# Minibinder variants against Pamexvirus dihydrofolate reductase

The target is dihydrofolate reductase from Pamexvirus.

Target sequence: MKLILAVSRDGFLASGPDDDMRWTGPADKYAFRLLTLSDGEPLLAGKQTARLMPPLPGRDIVHLSRSTLPLDMAGRLMREAWLIGGPTIAMEALRLGLVHRAFIHRTQHVLGEGIPFAPLRELLPKEPWGFVKNDALVIELYREDQQWPAR

Starting binder: MSEIVKKQLEILAKEWDKDEDGVLKNPKTSQFIFIAFLQNLADSKEHADELIEEFKKEFPKFIKRVNSR

Backbone model:
């Protein structure tokens, strides 16, 4: 799977379980749209994340669940799908070695509190494979040919 | 032009936000994002550098053609 997540400037993935991700700003929203449309692959999300997502024209959201589509099964059958969250499912996918690409969008917004990024960051390679940067956003890319902690 | 860069420009042509006059919006932001995706598609860092260089060369030409001024 390809993981794609936004991070606040002060290192949070979300303000809490009901966060609708409006804080990430227009640069992140545009990057998310272009990247996830780039290859025609579906989006994978947990139930809570899928429920909070706005309509996404041209993209199908597939719901992960332990009973219908468990994460390990999705990782085998939908190798190129975009895993968009939530944070708990993202960490589990990383621990199981199911993520072969990660796009981390570092935003400029300060949340002050929330679900920390640091535990997830420890499951990624020590350095990004590559990155791009402008005034609003840094996009870090992590790739399978690096040293992953869970591999 | 490589097939990877050609396909990326085709996606841009389809999905890029335009103003009411049909002029492409945020060309620098779109270029920045697609450079990230070229790094994802490349076989190596050397191949990524080649794709990025080709894309940067072709992108201004693409913008000029689409905007038709």
């Amino acid at each position: 799977m390809k993981l794609i997540l936004a991070v606040s400037r002060d290192g949070f993935l979300a303000s809490g379980p009901d966060d609708d991700m409006r804080w990430t700003g227009p640069a992140d929203k545009y990057a998310f749209r272009l990247l996830t449309l780039s290859d025609g692959e579906p989006l994978l999300a947990g139930k809570q994340t899928a429920r909070l997502m706005p309509p996404l024209p041209g993209r199908d959201i597939v719901h992960l669940s332990r009973s219908t589509l468990p994460l390990d099964m999705a990782g085998r059958l939908m190798r190129e799908a975009w895993l968009i969250g939530g944070p708990t499912i993202a960490m589990e996918a990383l621990r199981l070695g199911l993520v072969h690409r990660a796009f981390i969008h570092r935003t400029q917004h300060v949340l002050g509190e929330g679900i920390p990024f640091a535990p997830l960051r420890e499951l990624l390679p020590k350095e990004p494979w590559g990155f791009v940067k402008n005034d609003a956003l840094v996009i870090e890319l992590y790739r399978e040919d690096q040293q992953w902690p869970a591999r | 032009m490589s097939e990877i860069v050609k396909k990326q420009l085709e996606i841009l042509a389809k999905e890029w936000d335009k103003d009411e006059d049909g002029v492409l919006k945020n060309p620098k932001t779109s270029q920045f994002i697609f450079i990230a995706f070229l790094q994802n598609l490349a076989d190596s860092k050397e191949h990524a550098d080649e794709l990025i260089e080709e894309f940067k060369k072709e992108f201004p030409k693409f913008i000029k053609r689409v905007n038709s001024r």

All structures and binding effects described here are computed, and none of the binders has been made or assayed.

## 1. W16F/F37W/S44I

W16F/F37W/S44I is strongly disfavored by the calculation, so the starting binder remains the incumbent. In that design, W16 on helix 1 hydrogen-bonds to target Y30, F37 on helix 2 rests against target L35, S38, W82 and F103, and loop residue S44 grazes target W129. Phenylalanine lacks tryptophan's donor and W37 may be too bulky, but the variant cannot be placed reliably enough to check.

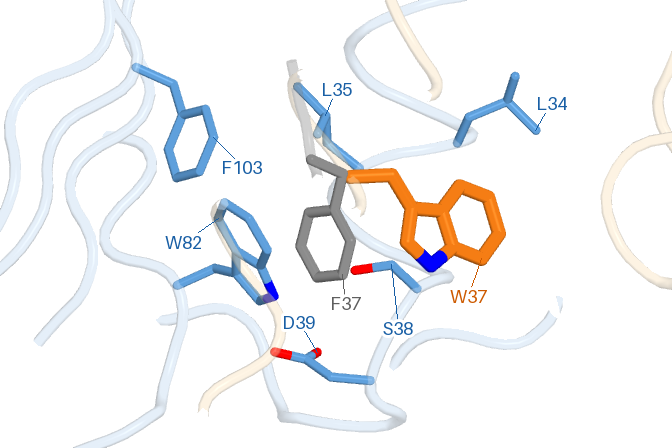
F37W, with the old side chain gray, the new one orange, and target L34, L35, S38, W82 and F103 blue. Only one of the repeated predictions is pictured each time, with dashes for its possible hydrogen bonds; some don't hold up in repeat predictions, and the text doesn't count them.

## 2. K25R/K45G

K25R/K45G makes the binder much less likely to bind, by the model. No dependable complex emerges. Loop residue K25 only brushes target Y30, whereas K45 on helix 3 lies against target W129 and hydrogen-bonds to its backbone. Glycine removes that side chain and may loosen the helix, making it the likelier cause.

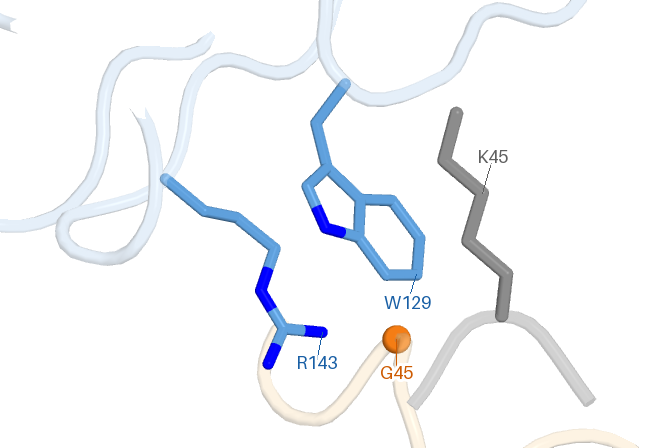
K45G overlaid on the incumbent's pose, beside target W129 and R143.

## 3. T29N/F32S/F37V

Predicted affinity is much higher with T29N/F32S/F37V, all on helix 2, and this variant becomes the incumbent. Binder position 29 shifts from target Y30 to N134. Binder S32 gives up broad aromatic packing but keeps target V132 and hydrogen-bonds to N134. Binder V37 meets target L34 and L35 without reaching W82 or F103. Smaller side chains may seat the helix better, though no mutation is isolated.

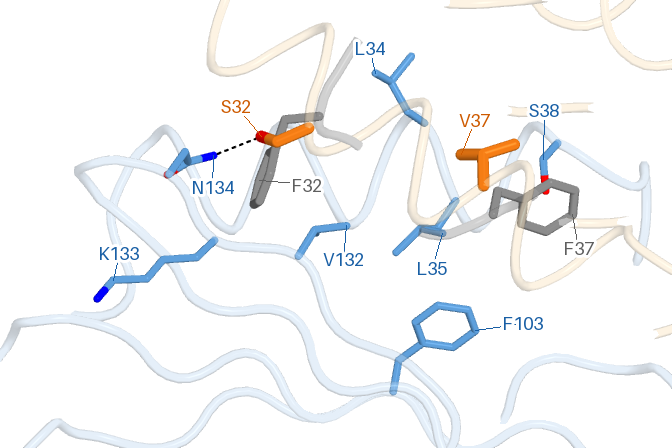
F32S and F37V with target L34, L35, F103, V132 and N134.

## 4. E15Q/D19L/S44D

The calculation favors E15Q/D19L/S44D, which is carried forward. On helix 1, Q15 loses the salt bridge to target R33 but lies along R33, L34 and L37. The binder's loop gains nonpolar contact, L19 with target Y30 and L24 with target P26, A27 and Y30, which may outweigh the lost charge pairing. Binder D44 stays peripheral.

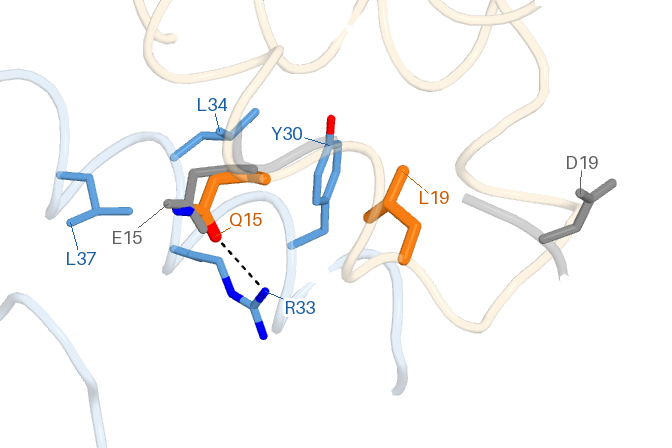
E15Q and D19L with target Y30, R33, L34 and L37.

## 5. Q15E/F34I

Q15E/F34I is predicted to boost binding and replaces the incumbent. The restored glutamate keeps glutamine's packing and recovers the salt bridge to target R33. On helix 2, binder position 34 hardly reaches target L34 with either side chain. Charge pairing is the more visible explanation, although I34 could contribute indirectly.

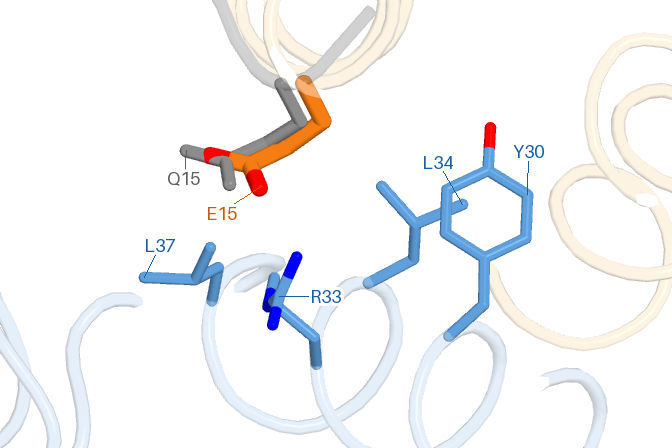
Q15E beside target Y30, R33, L34 and L37.

## 6. Q39H/K45L

With Q39H/K45L, predicted affinity is far lower. On helix 2, H39 retains target W129 but exchanges G130 for L141. Binder L45 still touches target W129, yet its side chain cannot donate lysine's hydrogen bond, and binder A48 loses contact with the same tryptophan. Nonpolar contact alone appears insufficient here.

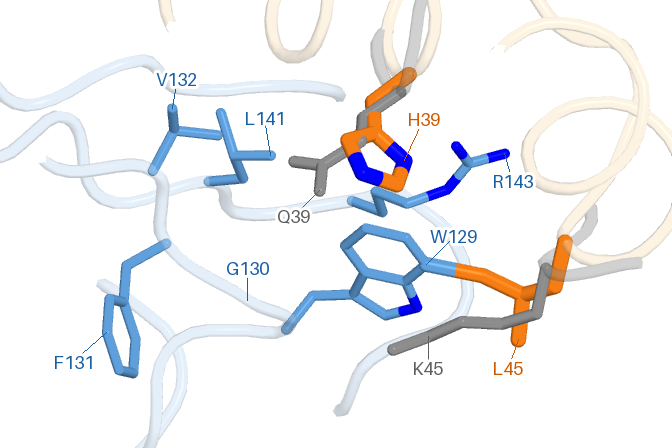
Q39H and K45L with target W129, G130, L141 and R143.

## 7. I33H/D43N

I33H/D43N is predicted to diminish binding sharply. On helix 2, I33 fits against target Y30, A31 and L34, and histidine loses the last of these. Binder loop position 43 keeps its backbone hydrogen bond to target R143. A polar ring probably suits the hydrophobic patch poorly, though removing a negative charge near the arginine may also matter.

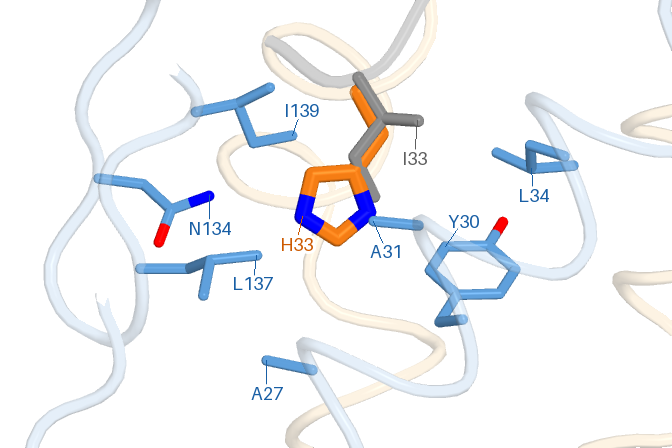
I33H among target Y30, A31, L34 and I139.

## 8. K7S/I33S/N40D

By the model, K7S/I33S/N40D is far less likely to bind. Its placement is uncertain, so only the old contacts offer clues. K7 on helix 1 is marginal to the interface, but serine strips away the hydrophobic bulk of binder I33. On helix 2, N40 hydrogen-bonds to target R101 and touches F103, and an aspartate there might be costly to bury.

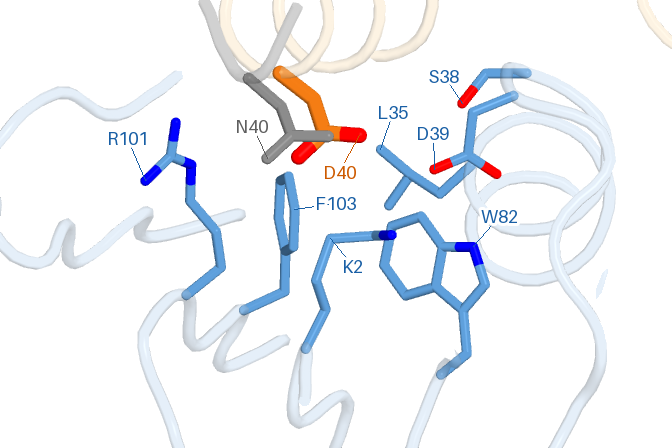
N40D overlaid on the incumbent's pose, near target D39, R101 and F103.

## 9. L19R/S32A

L19R/S32A leaves predicted affinity essentially unchanged, and the incumbent stays. Arginine lies against target Y30 as leucine does. Alanine keeps target V132 but drops the hydrogen bond to N134. Binder N29 now bonds to that residue, perhaps compensating.

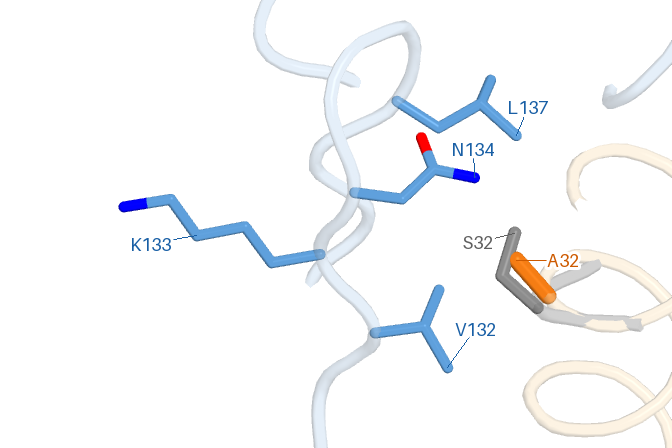
S32A beside target V132, K133, N134 and L137.

## 10. Q8Y/A48M

The calculation heavily disfavors Q8Y/A48M. On helix 1, Q8 sits against target S38 and hydrogen-bonds to its backbone, whereas tyrosine makes only glancing contact. Binder I11 also loses target L37 and S38. Since M48 on helix 3 still meets target W129, disruption along helix 1 seems the likelier cause.

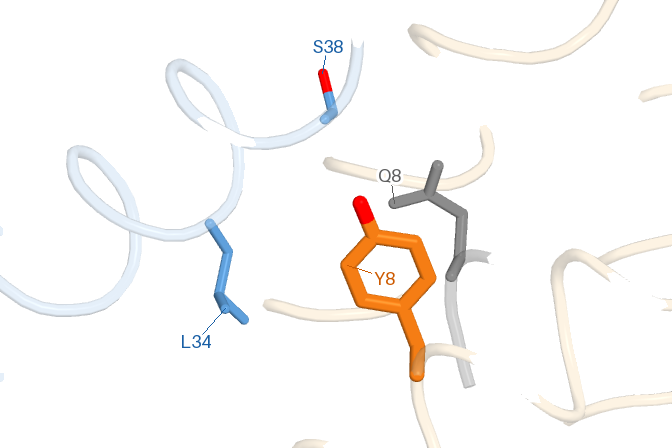
Q8Y with target L34 and S38.

## 11. V37I/L41K/D44N

V37I/L41K/D44N is about as likely to bind as the incumbent, by the model, and is not retained. On helix 2, I37 adds contact with target L34, and binder K41 hydrogen-bonds to the backbone of target S38. Binder N44 remains peripheral. Packing lost by binder L12 and E15 may offset the gains.

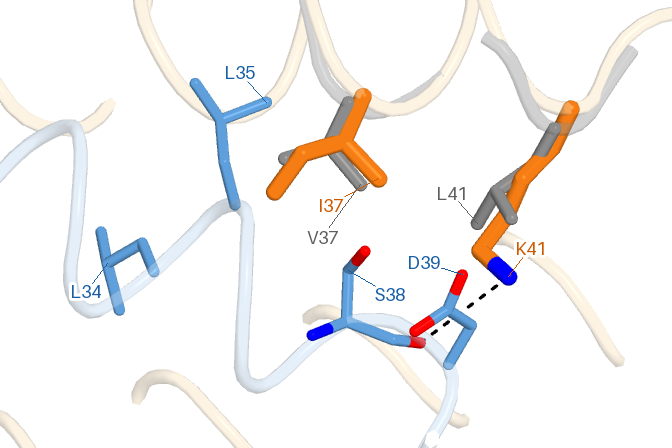
V37I and L41K with target L34, L35, S38 and D39.

## 12. L19R/L24F/I34E

The calculation is indifferent to L19R/L24F/I34E, so the incumbent stands. Both altered loop residues keep contact with target Y30, although phenylalanine loses target P26. Binder E34 scarcely engages the target, which may explain why a charge is tolerated. New hydrogen bonds from binder N29 to target D135 bring no evident net benefit.

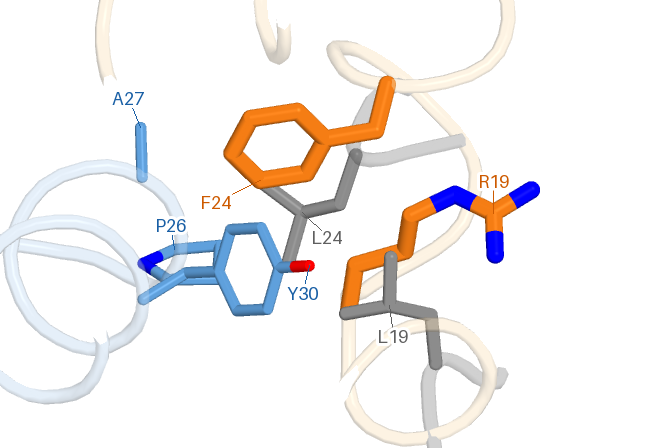
L24F and L19R with target P26, A27 and Y30.

## 13. Q8E/L19D/N29D

Predicted affinity is lower for Q8E/L19D/N29D. Binder E8 still touches target S38, but a carboxylate cannot donate glutamine's hydrogen bond to the backbone. Binder D19 has no persistent partner, while D29 gains a hydrogen bond to target N134. The losses apparently outweigh that gain.

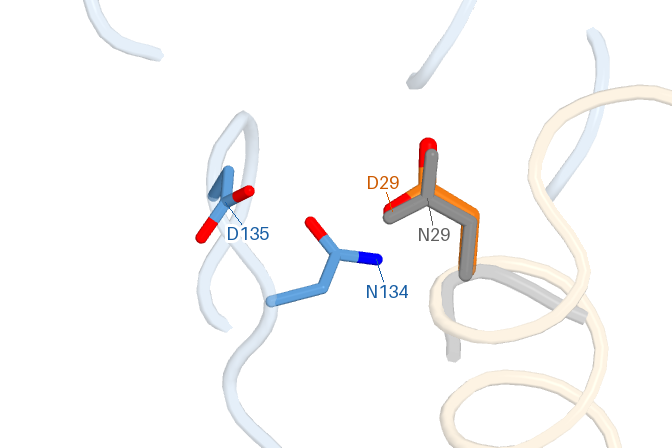
N29D beside target N134 and D135.

## 14. L19D/S32Y

L19D/S32Y is more likely to bind, by the model, and becomes the incumbent. Tyrosine trades serine's hydrogen bond for broad contact with target strand residues V132, K133, N134 and I139. Binder D19 and D21 now both hydrogen-bond to target Y30, and the latter forms a salt bridge with target K29. Because L19D also appears in disfavored trial 13, its value may depend on context, and neither mutation can take sole credit.

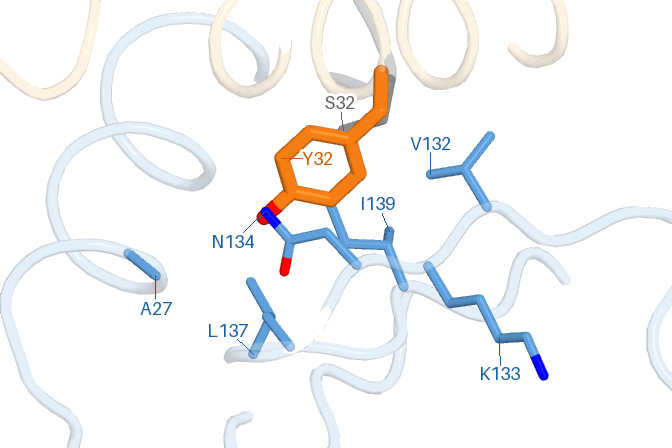
S32Y with target V132, K133, N134 and I139.

## 15. D43E/D44A/K45E

A large drop in predicted affinity follows D43E/D44A/K45E, and the model finds no convincing bound arrangement. In the incumbent, D43 bonds to target R143 through its backbone, which glutamate could preserve, and D44 makes little contact. Suspicion therefore falls on K45E, which removes the donor to the backbone of target W129.

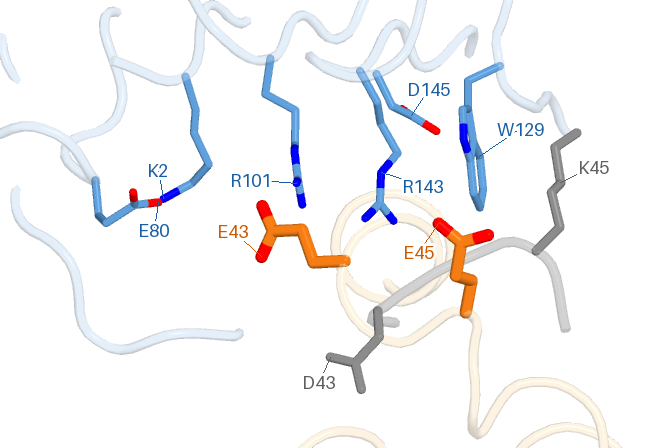
K45E and D43E overlaid on the incumbent's pose, near target R101, W129, R143 and D145.

## 16. N40V/K45E

N40V/K45E is strongly disfavored by the calculation. The new contacts cannot be assigned with confidence. Valine cannot reproduce asparagine's side-chain hydrogen bond to target R101, and glutamate again replaces the lysine facing target W129. Either loss might suffice.

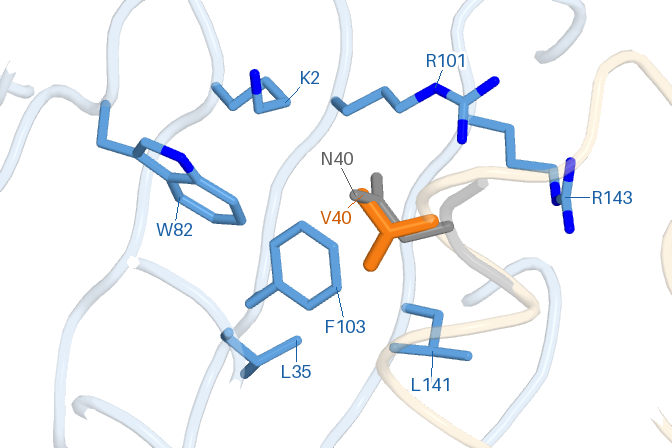
N40V among target W82, R101, F103 and L141.

## 17. Q39M/N40F

Q39M/N40F is predicted to diminish binding. Methionine keeps glutamine's contacts and adds target F131. Phenylalanine spreads across target K2, D39, W82, R101 and F103 but forfeits the side-chain hydrogen bond to R101, while binder A48 loses target W129. Wider packing among charged residues seems a poor substitute for the polar contact.

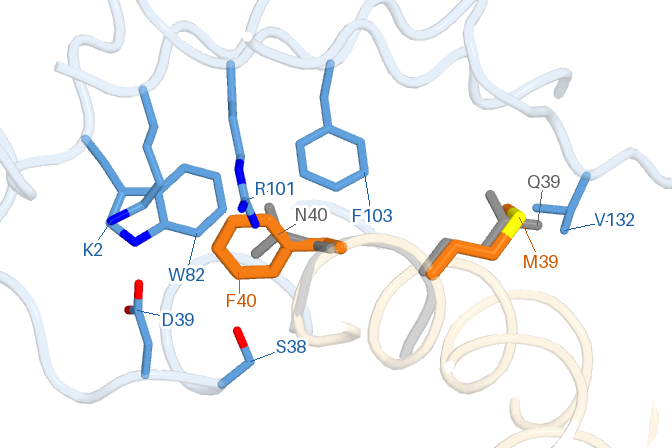
N40F and Q39M with target K2, D39, W82, R101 and F103.

## 18. Q8N/K45F

Q8N/K45F has far lower predicted affinity than the incumbent. Asparagine, one methylene shorter than glutamine, loses the hydrogen bond to target S38. Phenylalanine contacts target W129 without bonding to its backbone. The binder's loop also suffers, as D19 releases target Y30 and D21 loses its salt bridge to target K29. Both reach and hydrogen-bond donation appear to matter.

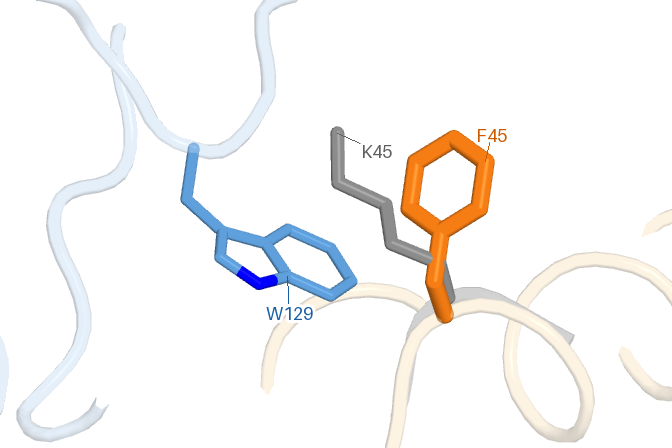
K45F beside target W129.

## The best design and what the target favors

The variant from trial 14 ranks highest, with predicted affinity far above that of the start and a confidently modelled interface. Its net mutations are T29N/F32Y/F34I/F37V/S44D, positions 15 and 19 having returned to their starting residues.

Final binder: MSEIVKKQLEILAKEWDKDEDGVLKNPKNSQYIIIAVLQNLADDKEHADELIEEFKKEFPKFIKRVNSR

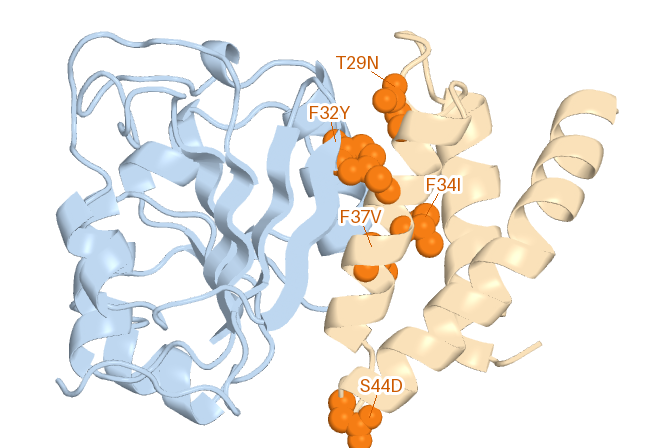
The final complex, with the target pale blue, the binder pale orange, and side chains that differ from the start as orange spheres.

The predictions favor a hydrophobic face on binder helix 2. This means isoleucine at 33 against target Y30, A31 and L34, and valine or isoleucine at 37 against target L35 and S38. At binder position 32, tyrosine covers the target's strands in the best design, although small residues are also accommodated.

Around that face, they favor specific polar partners: binder Q8 for the backbone of target S38, N40 for target R101, and K45 for the backbone of target W129. Every trial replacing one of these three is disfavored, though always alongside other mutations. Binder E15 paired with target R33, Q39 against target W129 and G130, and loop aspartates 19 and 21 around target Y30 complete the preferred arrangement.

Binder positions 19, 34 and 44 appear tolerant of varied side chains. The calculations argue against polar residues at 33, possibly against tryptophan at 37, and against trading the hydrogen bonds at 8, 40 or 45 for bulk or negative charge.